Side-chain substitutions in a minibinder against a yeast cell wall protein domain

The site posed a problem of mixed chemistry: aromatic and aliphatic side chains lay among charged residues and backbone polar groups, so a binder had to cover a greasy surface without stranding hydrogen-bonding partners. The target was the hyphally-regulated cell wall protein N-terminal domain-containing protein of Metschnikowia bicuspidata var. bicuspidata NRRL YB-4993, and the binder was an 81-residue helical miniprotein. All structures and binding effects came from computation rather than measurement.

Target sequence: MKFCSTIALLALISGSFASLGGGYFSIETVTGVQLKLFLSKLDKIIYAGEEISAYVIENGLVKAYLTMNANGRLVMAQGRDRNFLVDVSKGDLDGYLSHKENEIFCLRKTEVFVSDSGCQNALEVKIRFWKMFS

Starting binder: MKELAELLRSDPGFVKRVRELIERYSGGNEEKYRRYSEIAEEMITSRPAYELYKRFPLPELIDRIIRVLDERLELLEEEEQ

The two are predicted to dock like this:
């Protein structure tokens, strides 16, 4: 039996523990126009607003309380939707939120929806993560 | 970027509010106090904090930074329960 694998496994596990980060999400048009809007949280409601709220990303996953309801609206709820990811592999501060590998979201007034079938009567937006702390 | 952190460190209201948050969440635990202080320092020296400074006057920036720190520390405490 090869016992180098125990040490190699620990080294590989340590190498895969890299990405824990906290920060905020800003909202922009799909063409990059900044809307001065953020994913805001108030009383377990997620909305597009002027207030900045903290989110935590672990290995690309948005930790805790970012889910969607039956209509596809982003909400705070217990559990984790593993389809919400932020790609931080570029090593920059520019990570876009995606749901099922789709970075387009629909903004309708202050409500933000996943774009599974396109946006009807809503602005197409992208949601950028800005890492402020580890 | 270093200029913003120095402005924040020299603002007595900001420093007081940060200290009060860290004391509240650390609950007298010296290791938590040290860890939470490092998070606050990392936050005020971050590039995203500077990007916010481009868009908000300093008083509004301070309020937003304090809210983000508050929410971050709250999440950390929830994970320990």
């Amino acid at each position: 039996m090869k016992f180098c694998s125990t040490i190699a496994l620990l080294a590989l596990i340590s190498g895969s523990f890299a990405s824990l980060g906290g920060g905020y999400f800003s909202i922009e048009t799909v063409t990059g126009v900044q809307l001065k809007l953020f994913l805001s949280k108030l009383d377990k409601i997620i909305y597009a607003g002027e207030e900045i709220s903290a989110y935590v990303i672990e290995n690309g996953l948005v930790k805790a309380y970012l889910t969607m309801n039956a209509n596809g609206r982003l909400v705070m709820a217990q559990g984790r939707d593993r389809n919400f990811l932020v790609d931080v592999s570029k090593g920059d501060l520019d990570g876009y939120l995606s749901h099922k590998e789709n970075e387009i979201f629909c903004l309708r007034k202050t409500e933000v929806f996943v774009s599974d079938s396109g946006c009807q009567n809503a602005l197409e937006v992208k949601i950028r993560f800005w890492k402020m702390f580890s | 970027m270093k200029e913003l952190a120095e402005l924040l460190r020299s603002d007595p209201g900001f420093v007081k509010r940060v200290r009060e948050l860290i004391e509240r969440y650390s609950g007298g635990n010296e290791e938590k106090y040290r860890r939470y202080s490092e998070i606050a320092e990392e936050m005020i020296t971050s590039r995203p904090a500077y990007e916010l400074y481009k868009r908000f006057p300093l008083p509004e920036l301070i309020d937003r930074i304090i809210r983000v720190l508050d929410e971050r520390l709250e999440l950390l405490e929830e994970e320990e329960q």

The starting binder met the target through helices 3, 4 and 5 and two loops. Every substitution was made in the binder, and each trial was compared with the parent, the best design up to that point.

In trial 1, R55→Q and E60→P were predicted to help binding. R55, in helix 4, had only grazed target Q34, whereas the glutamine made a hydrogen bond involving backbone with target K36. Binder R64 also gained a salt bridge to target E51. Position 60, in helix 5, had no lasting contact as either residue, so any effect of the proline was presumably indirect. Both substitutions were carried forward.

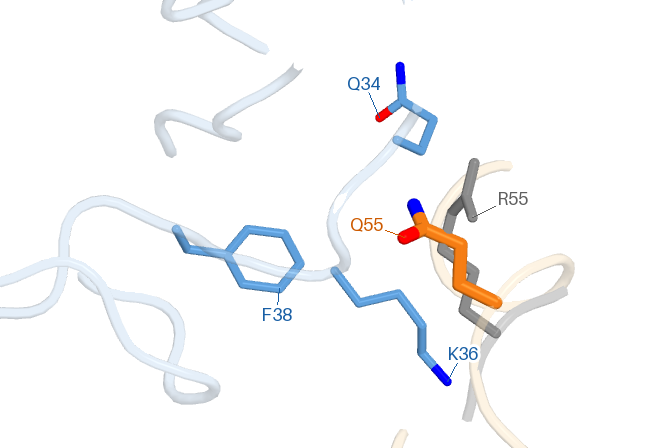
R55→Q near target Q34, K36 and F38, with the old side chain gray, the new one orange and target residues blue. Only one of the repeated predictions is pictured each time, with dashes for its possible hydrogen bonds; only those that persist from model to model count as bonds in the text.

In trial 2, E42→D with E78→D compromised predicted affinity. E42, in helix 3, had lain against target F133 and S134 and hydrogen-bonded to S134; the shorter aspartate kept only F133. Binder E51 also lost target W130, while position 78 remained marginal. Reduced reach may have contributed, and the parent was kept.

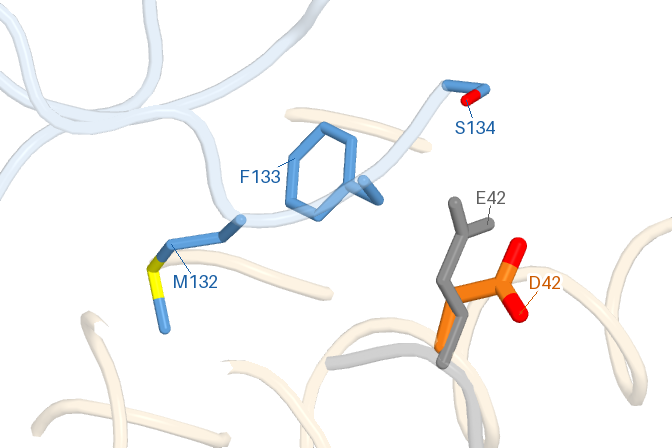
E42→D beside target M132, F133 and S134.

With M43→I and R64→F in trial 3, binding was expected to increase. R64, in helix 5, gave up its salt bridge and a hydrogen bond to the backbone of target E50, but the phenylalanine extended its packing from target I52 to Y24, S53, A54 and M132. In helix 3, I43 kept target F133 and lost M132. An aromatic ring plausibly suited this largely nonpolar patch better than a charged group, although its effect was not isolated. This variant became the parent.

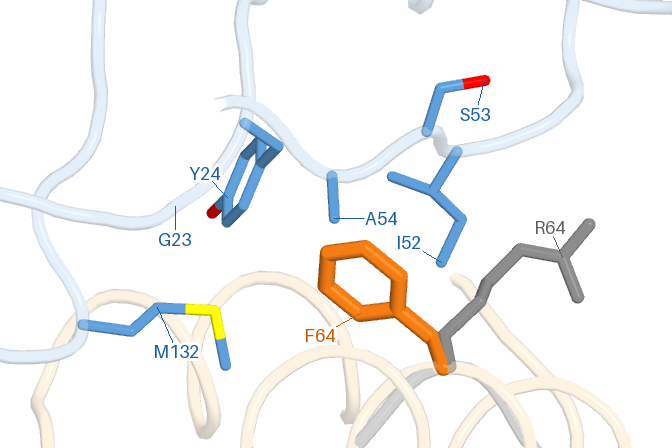
R64→F among target Y24, I52, S53, A54 and M132, with the old binder laid onto the new pose.

The expectation for A49→I and F64→N, in trial 4, was unchanged binding. The asparagine retained only target I52, adding a hydrogen bond to its backbone. In helix 4, the isoleucine rested on target M132, which alanine had scarcely reached. These gains may have offset the loss of the ring. The parent was not replaced.

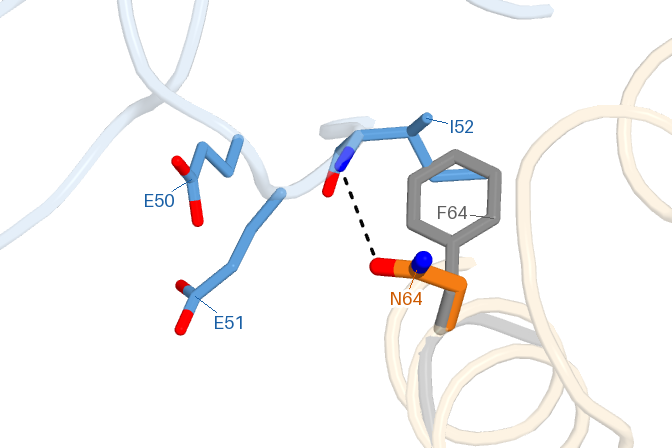
F64→N near target E50, E51 and I52, with the old binder laid onto the new pose.

The L52→F and F56→Y variant of trial 5 was dropped, with far weaker predicted binding. L52, in helix 4, had spanned target Y24, F38 and I52, and the phenylalanine lost Y24. In the following loop, the tyrosine kept target F38 but exchanged I52 for K36. A rigid ring at 52 may have fitted poorly where leucine had lain between three side chains.

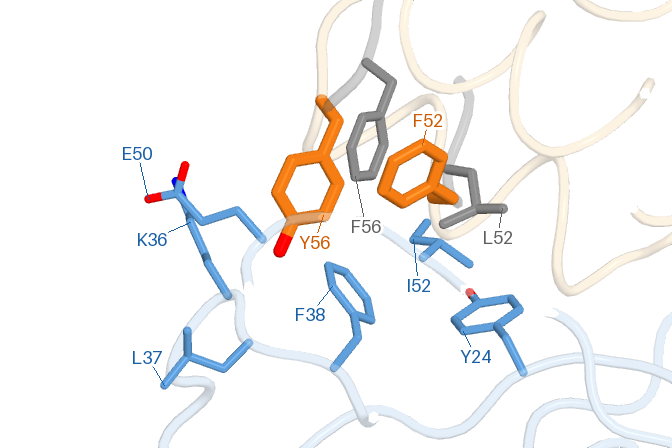
L52→F and F56→Y near target Y24, K36, F38 and I52.

Modelled binding after L52→F and Q55→H, in trial 6, was far weaker. In the parent, Q55 only brushed target K36 and F38, while L52 sat within the hydrophobic cluster. The variant could not be placed reliably on the target. Two large losses sharing L52→F cast suspicion on that substitution, and the parent stood.

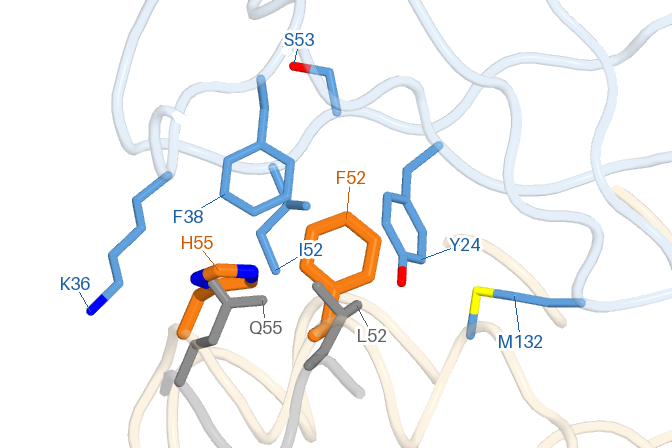
L52→F and Q55→H near target Y24, K36, F38 and I52, with the variant laid onto the earlier pose.

In trial 7, E42→A and F56→E were predicted to be about neutral for binding. The alanine gave up target F133 and the backbone hydrogen bond to S134, and the glutamate kept target I52 but not F38. Neither original side chain therefore appeared essential, and the lost S134 bonds seemed an incomplete explanation for trial 2. The parent was retained.

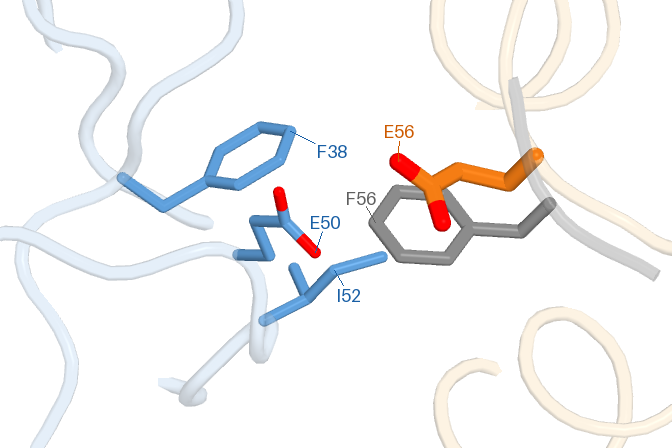
F56→E near target F38, E50 and I52.

In trial 8, P48→F with E71→V severely compromised predicted affinity. P48, in helix 4, had nestled against target Y24, W130, K131 and M132, with a backbone hydrogen bond to Y24; E71, in helix 5, had touched target V56. No dependable pose emerged, and the variant was discarded. A phenyl ring was probably too large for so close an approach, although the valine may have contributed.

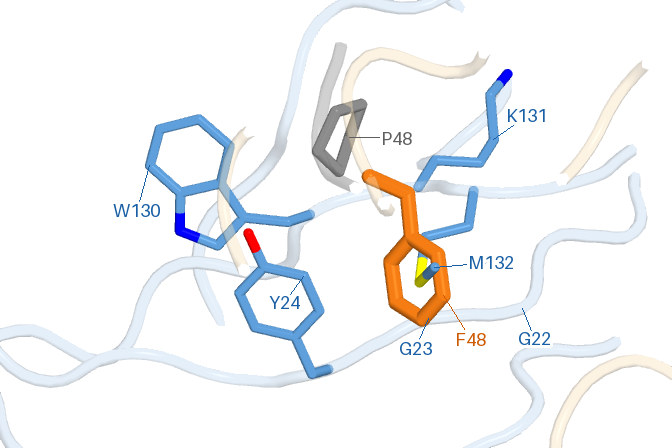
P48→F against target Y24, W130, K131 and M132, with the variant laid onto the earlier pose.

With I43→W and V68→L in trial 9, binding was expected to fall sharply. Both parent residues packed against target F133, from helices 3 and 5 respectively. The variant had no well-defined binding mode and was set aside. Enlarging two side chains around the same ring may have overfilled the space.

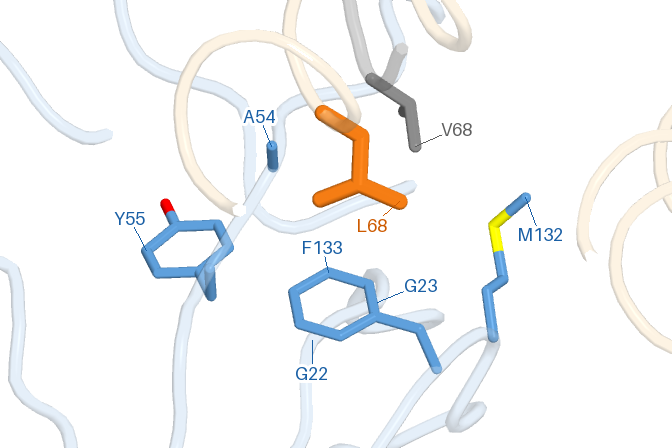
V68→L near target A54, M132 and F133.

The expectation for I43→V and R72→Q, in trial 10, was much weaker binding. The valine touched target M132 as well as F133. In helix 5, the glutamine preserved the arginine's packing on target L20 and F133 but lost its hydrogen bond to the S134 backbone, and the binder shifted. Because S134 ended the modelled chain, a long cationic donor may have been especially suitable there. The parent was kept.

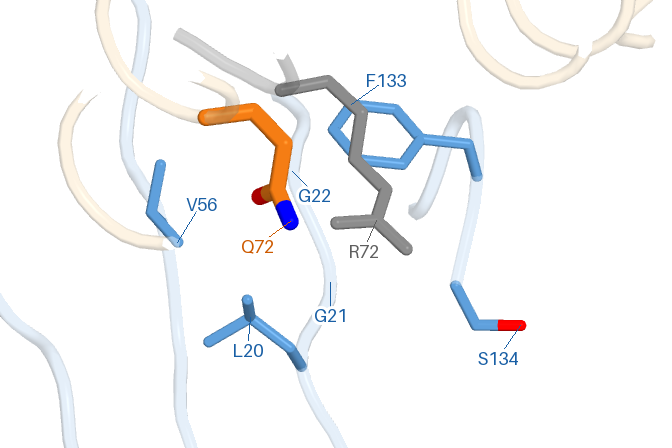
R72→Q near target L20, V56, F133 and S134.

The L52→Q and F56→I variant of trial 11 was rejected, being predicted to bind far worse. Its placement was too uncertain to assign contacts. Both parent residues had covered target F38 and I52, but position 56 had already tolerated glutamate, so a polar amide in place of L52 was the likelier cause.

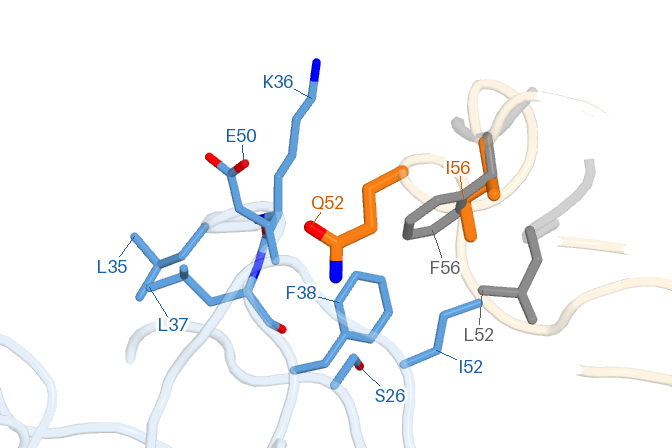
L52→Q and F56→I near target K36, F38 and I52, with the variant laid onto the earlier pose.

Computed binding after I43→V and S46→W, in trial 12, was much weaker. I43 had rested on target F133, and the small loop residue S46 on target M132. No credible pose was found, and the parent remained. Tryptophan may have crowded the loop, but I43→V had also accompanied the loss in trial 10.

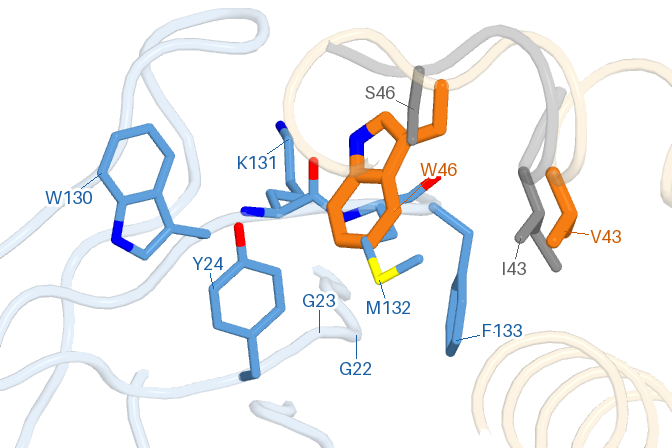
S46→W and I43→V near target W130, M132 and F133, with the variant laid onto the earlier pose.

In trial 13, A49→L and F56→H were predicted to hurt binding. The leucine made fuller contact with target M132 than alanine had, and the histidine preserved packing on target F38 and I52. These contacts did not explain the decline, and neither substitution was adopted.

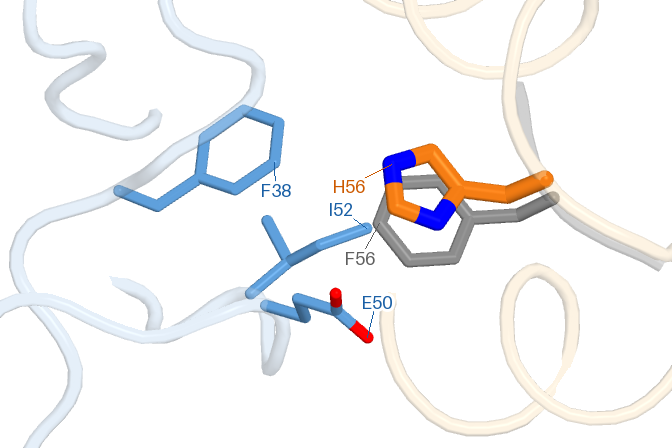
F56→H near target F38, E50 and I52.

In trial 14, Q55→Y with R72→W greatly reduced predicted affinity. The tyrosine settled on target K36, and the tryptophan spread over target L20, G21, V56, F133 and S134 but lost the arginine's hydrogen bond. The binder moved, and P48 lost target K131 and its bond to Y24. Broader packing at one edge may have come at the expense of the center. The parent was unchanged.

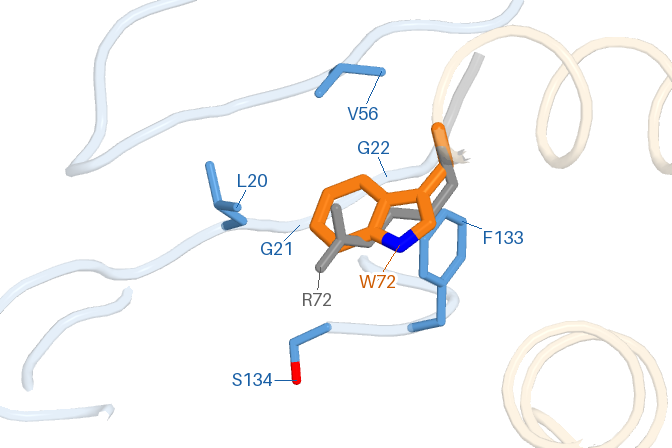
R72→W among target L20, G21, V56, F133 and S134, with the old binder laid onto the new pose.

With P48→G and F56→L in trial 15, binding was expected to rise. Glycine surrendered the proline's packing but kept the hydrogen bond to target Y24 and added a backbone-to-backbone bond with target K131. Unlike proline, glycine has an amide hydrogen to donate, and its small size may have eased the approach to the strand. L56 kept target I52 but lost F38, and binder I43 gained target M132. Both substitutions were carried forward, their separate contributions unresolved.

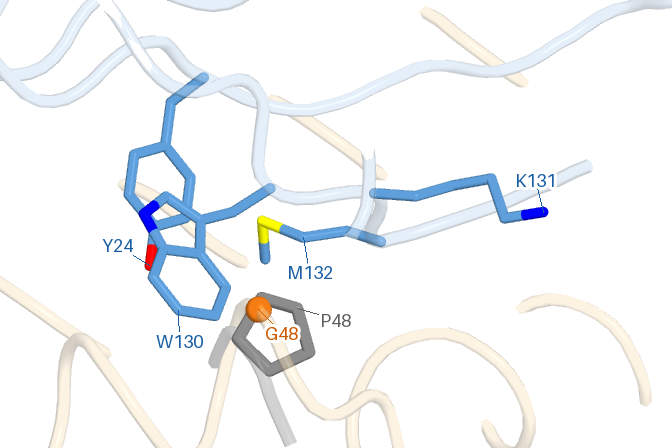
P48→G beside target Y24, W130, K131 and M132.

The expectation for L52→V and F64→L, in trial 16, was a large loss of binding. The valine gained a backbone hydrogen bond to target Y24 but no longer reached F38, which binder L56 picked up. L64 lost target S53 and A54. Shrinking both residues probably left the area around target I52 underpacked, and the parent was kept.

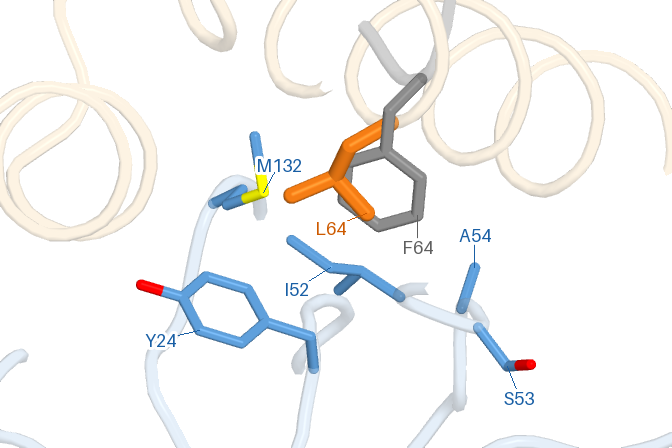
F64→L among target Y24, I52, S53, A54 and M132.

The E51→D and E79→K variant of trial 17 was dropped, with much poorer predicted binding. In helix 4, the aspartate kept the glutamate's contact with target W130 and added a hydrogen bond to target Y24. Position 79 had no persistent contact before or after the charge reversal. The contacts offered no explanation for the loss.

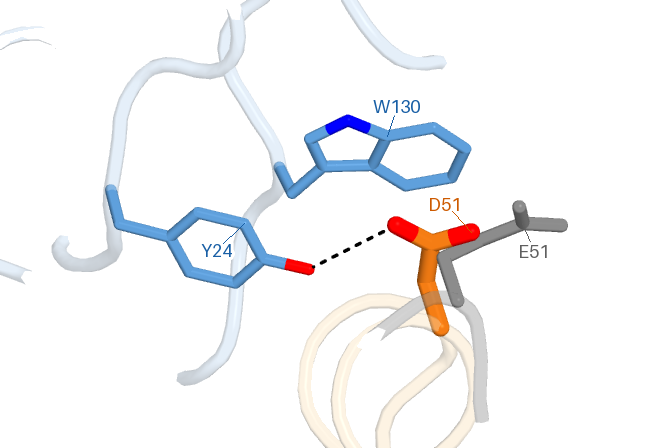
E51→D beside target Y24 and W130.

Modelled binding after E42→I and R72→Q, in trial 18, was far weaker. Both new residues still touched target F133, but both hydrogen bonds to the S134 backbone disappeared, and binder V68 lost F133. Since alanine had been tolerated at 42, the arginine's removal was the more probable cause. The parent stood.

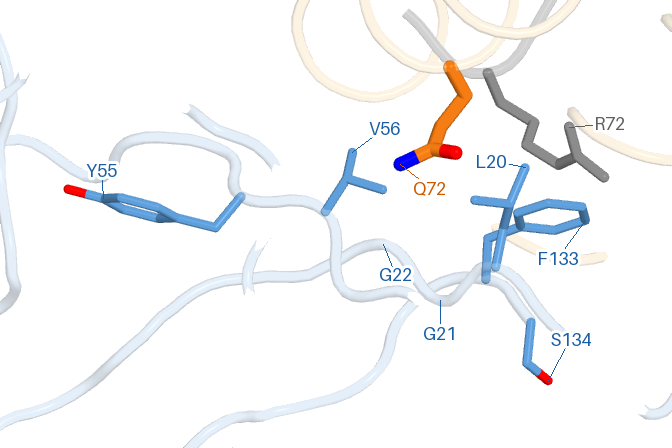
R72→Q near target L20, V56, F133 and S134.

The best design overall came from trial 15. It carried M43→I, P48→G, R55→Q, F56→L, E60→P and R64→F, had a confidently modelled interface, and was predicted to bind far better than the starting binder.

Final binder: MKELAELLRSDPGFVKRVRELIERYSGGNEEKYRRYSEIAEEIITSRGAYELYKQLPLPPLIDFIIRVLDERLELLEEEEQ

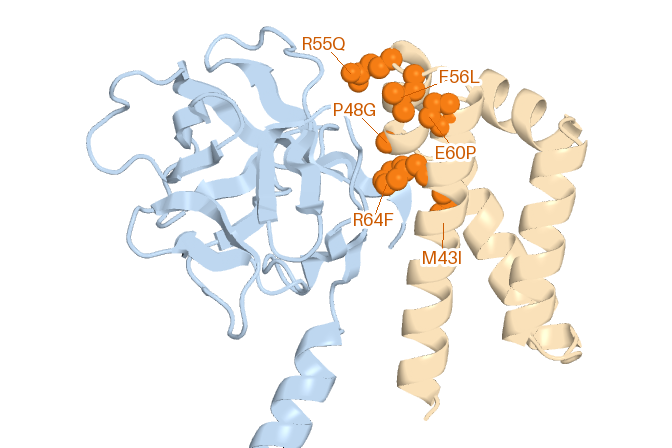
The final complex, with the target pale blue, the binder pale orange and side chains that differ from the start as orange spheres.

Although paired substitutions left individual assignments tentative, the predictions favored well-fitted hydrophobic packing with a few hydrogen bonds to the target backbone. They favored leucine at binder position 52, between target Y24, F38 and I52, and phenylalanine at 64, across target Y24, I52 and M132, although asparagine there was tolerated alongside isoleucine at 49. Around target M132 and F133, they favored isoleucine at 43, valine at 68 and a long hydrogen-bond donor, arginine, at 72 to reach S134. Position 48 was best served by glycine, with its backbone against target K131, while positions 42 and 56 allowed more variety. The predictions argued against replacing binder L52, I43 or R72, adding bulky rings at 46 or 48, and combining aspartate at 51 with lysine at 79.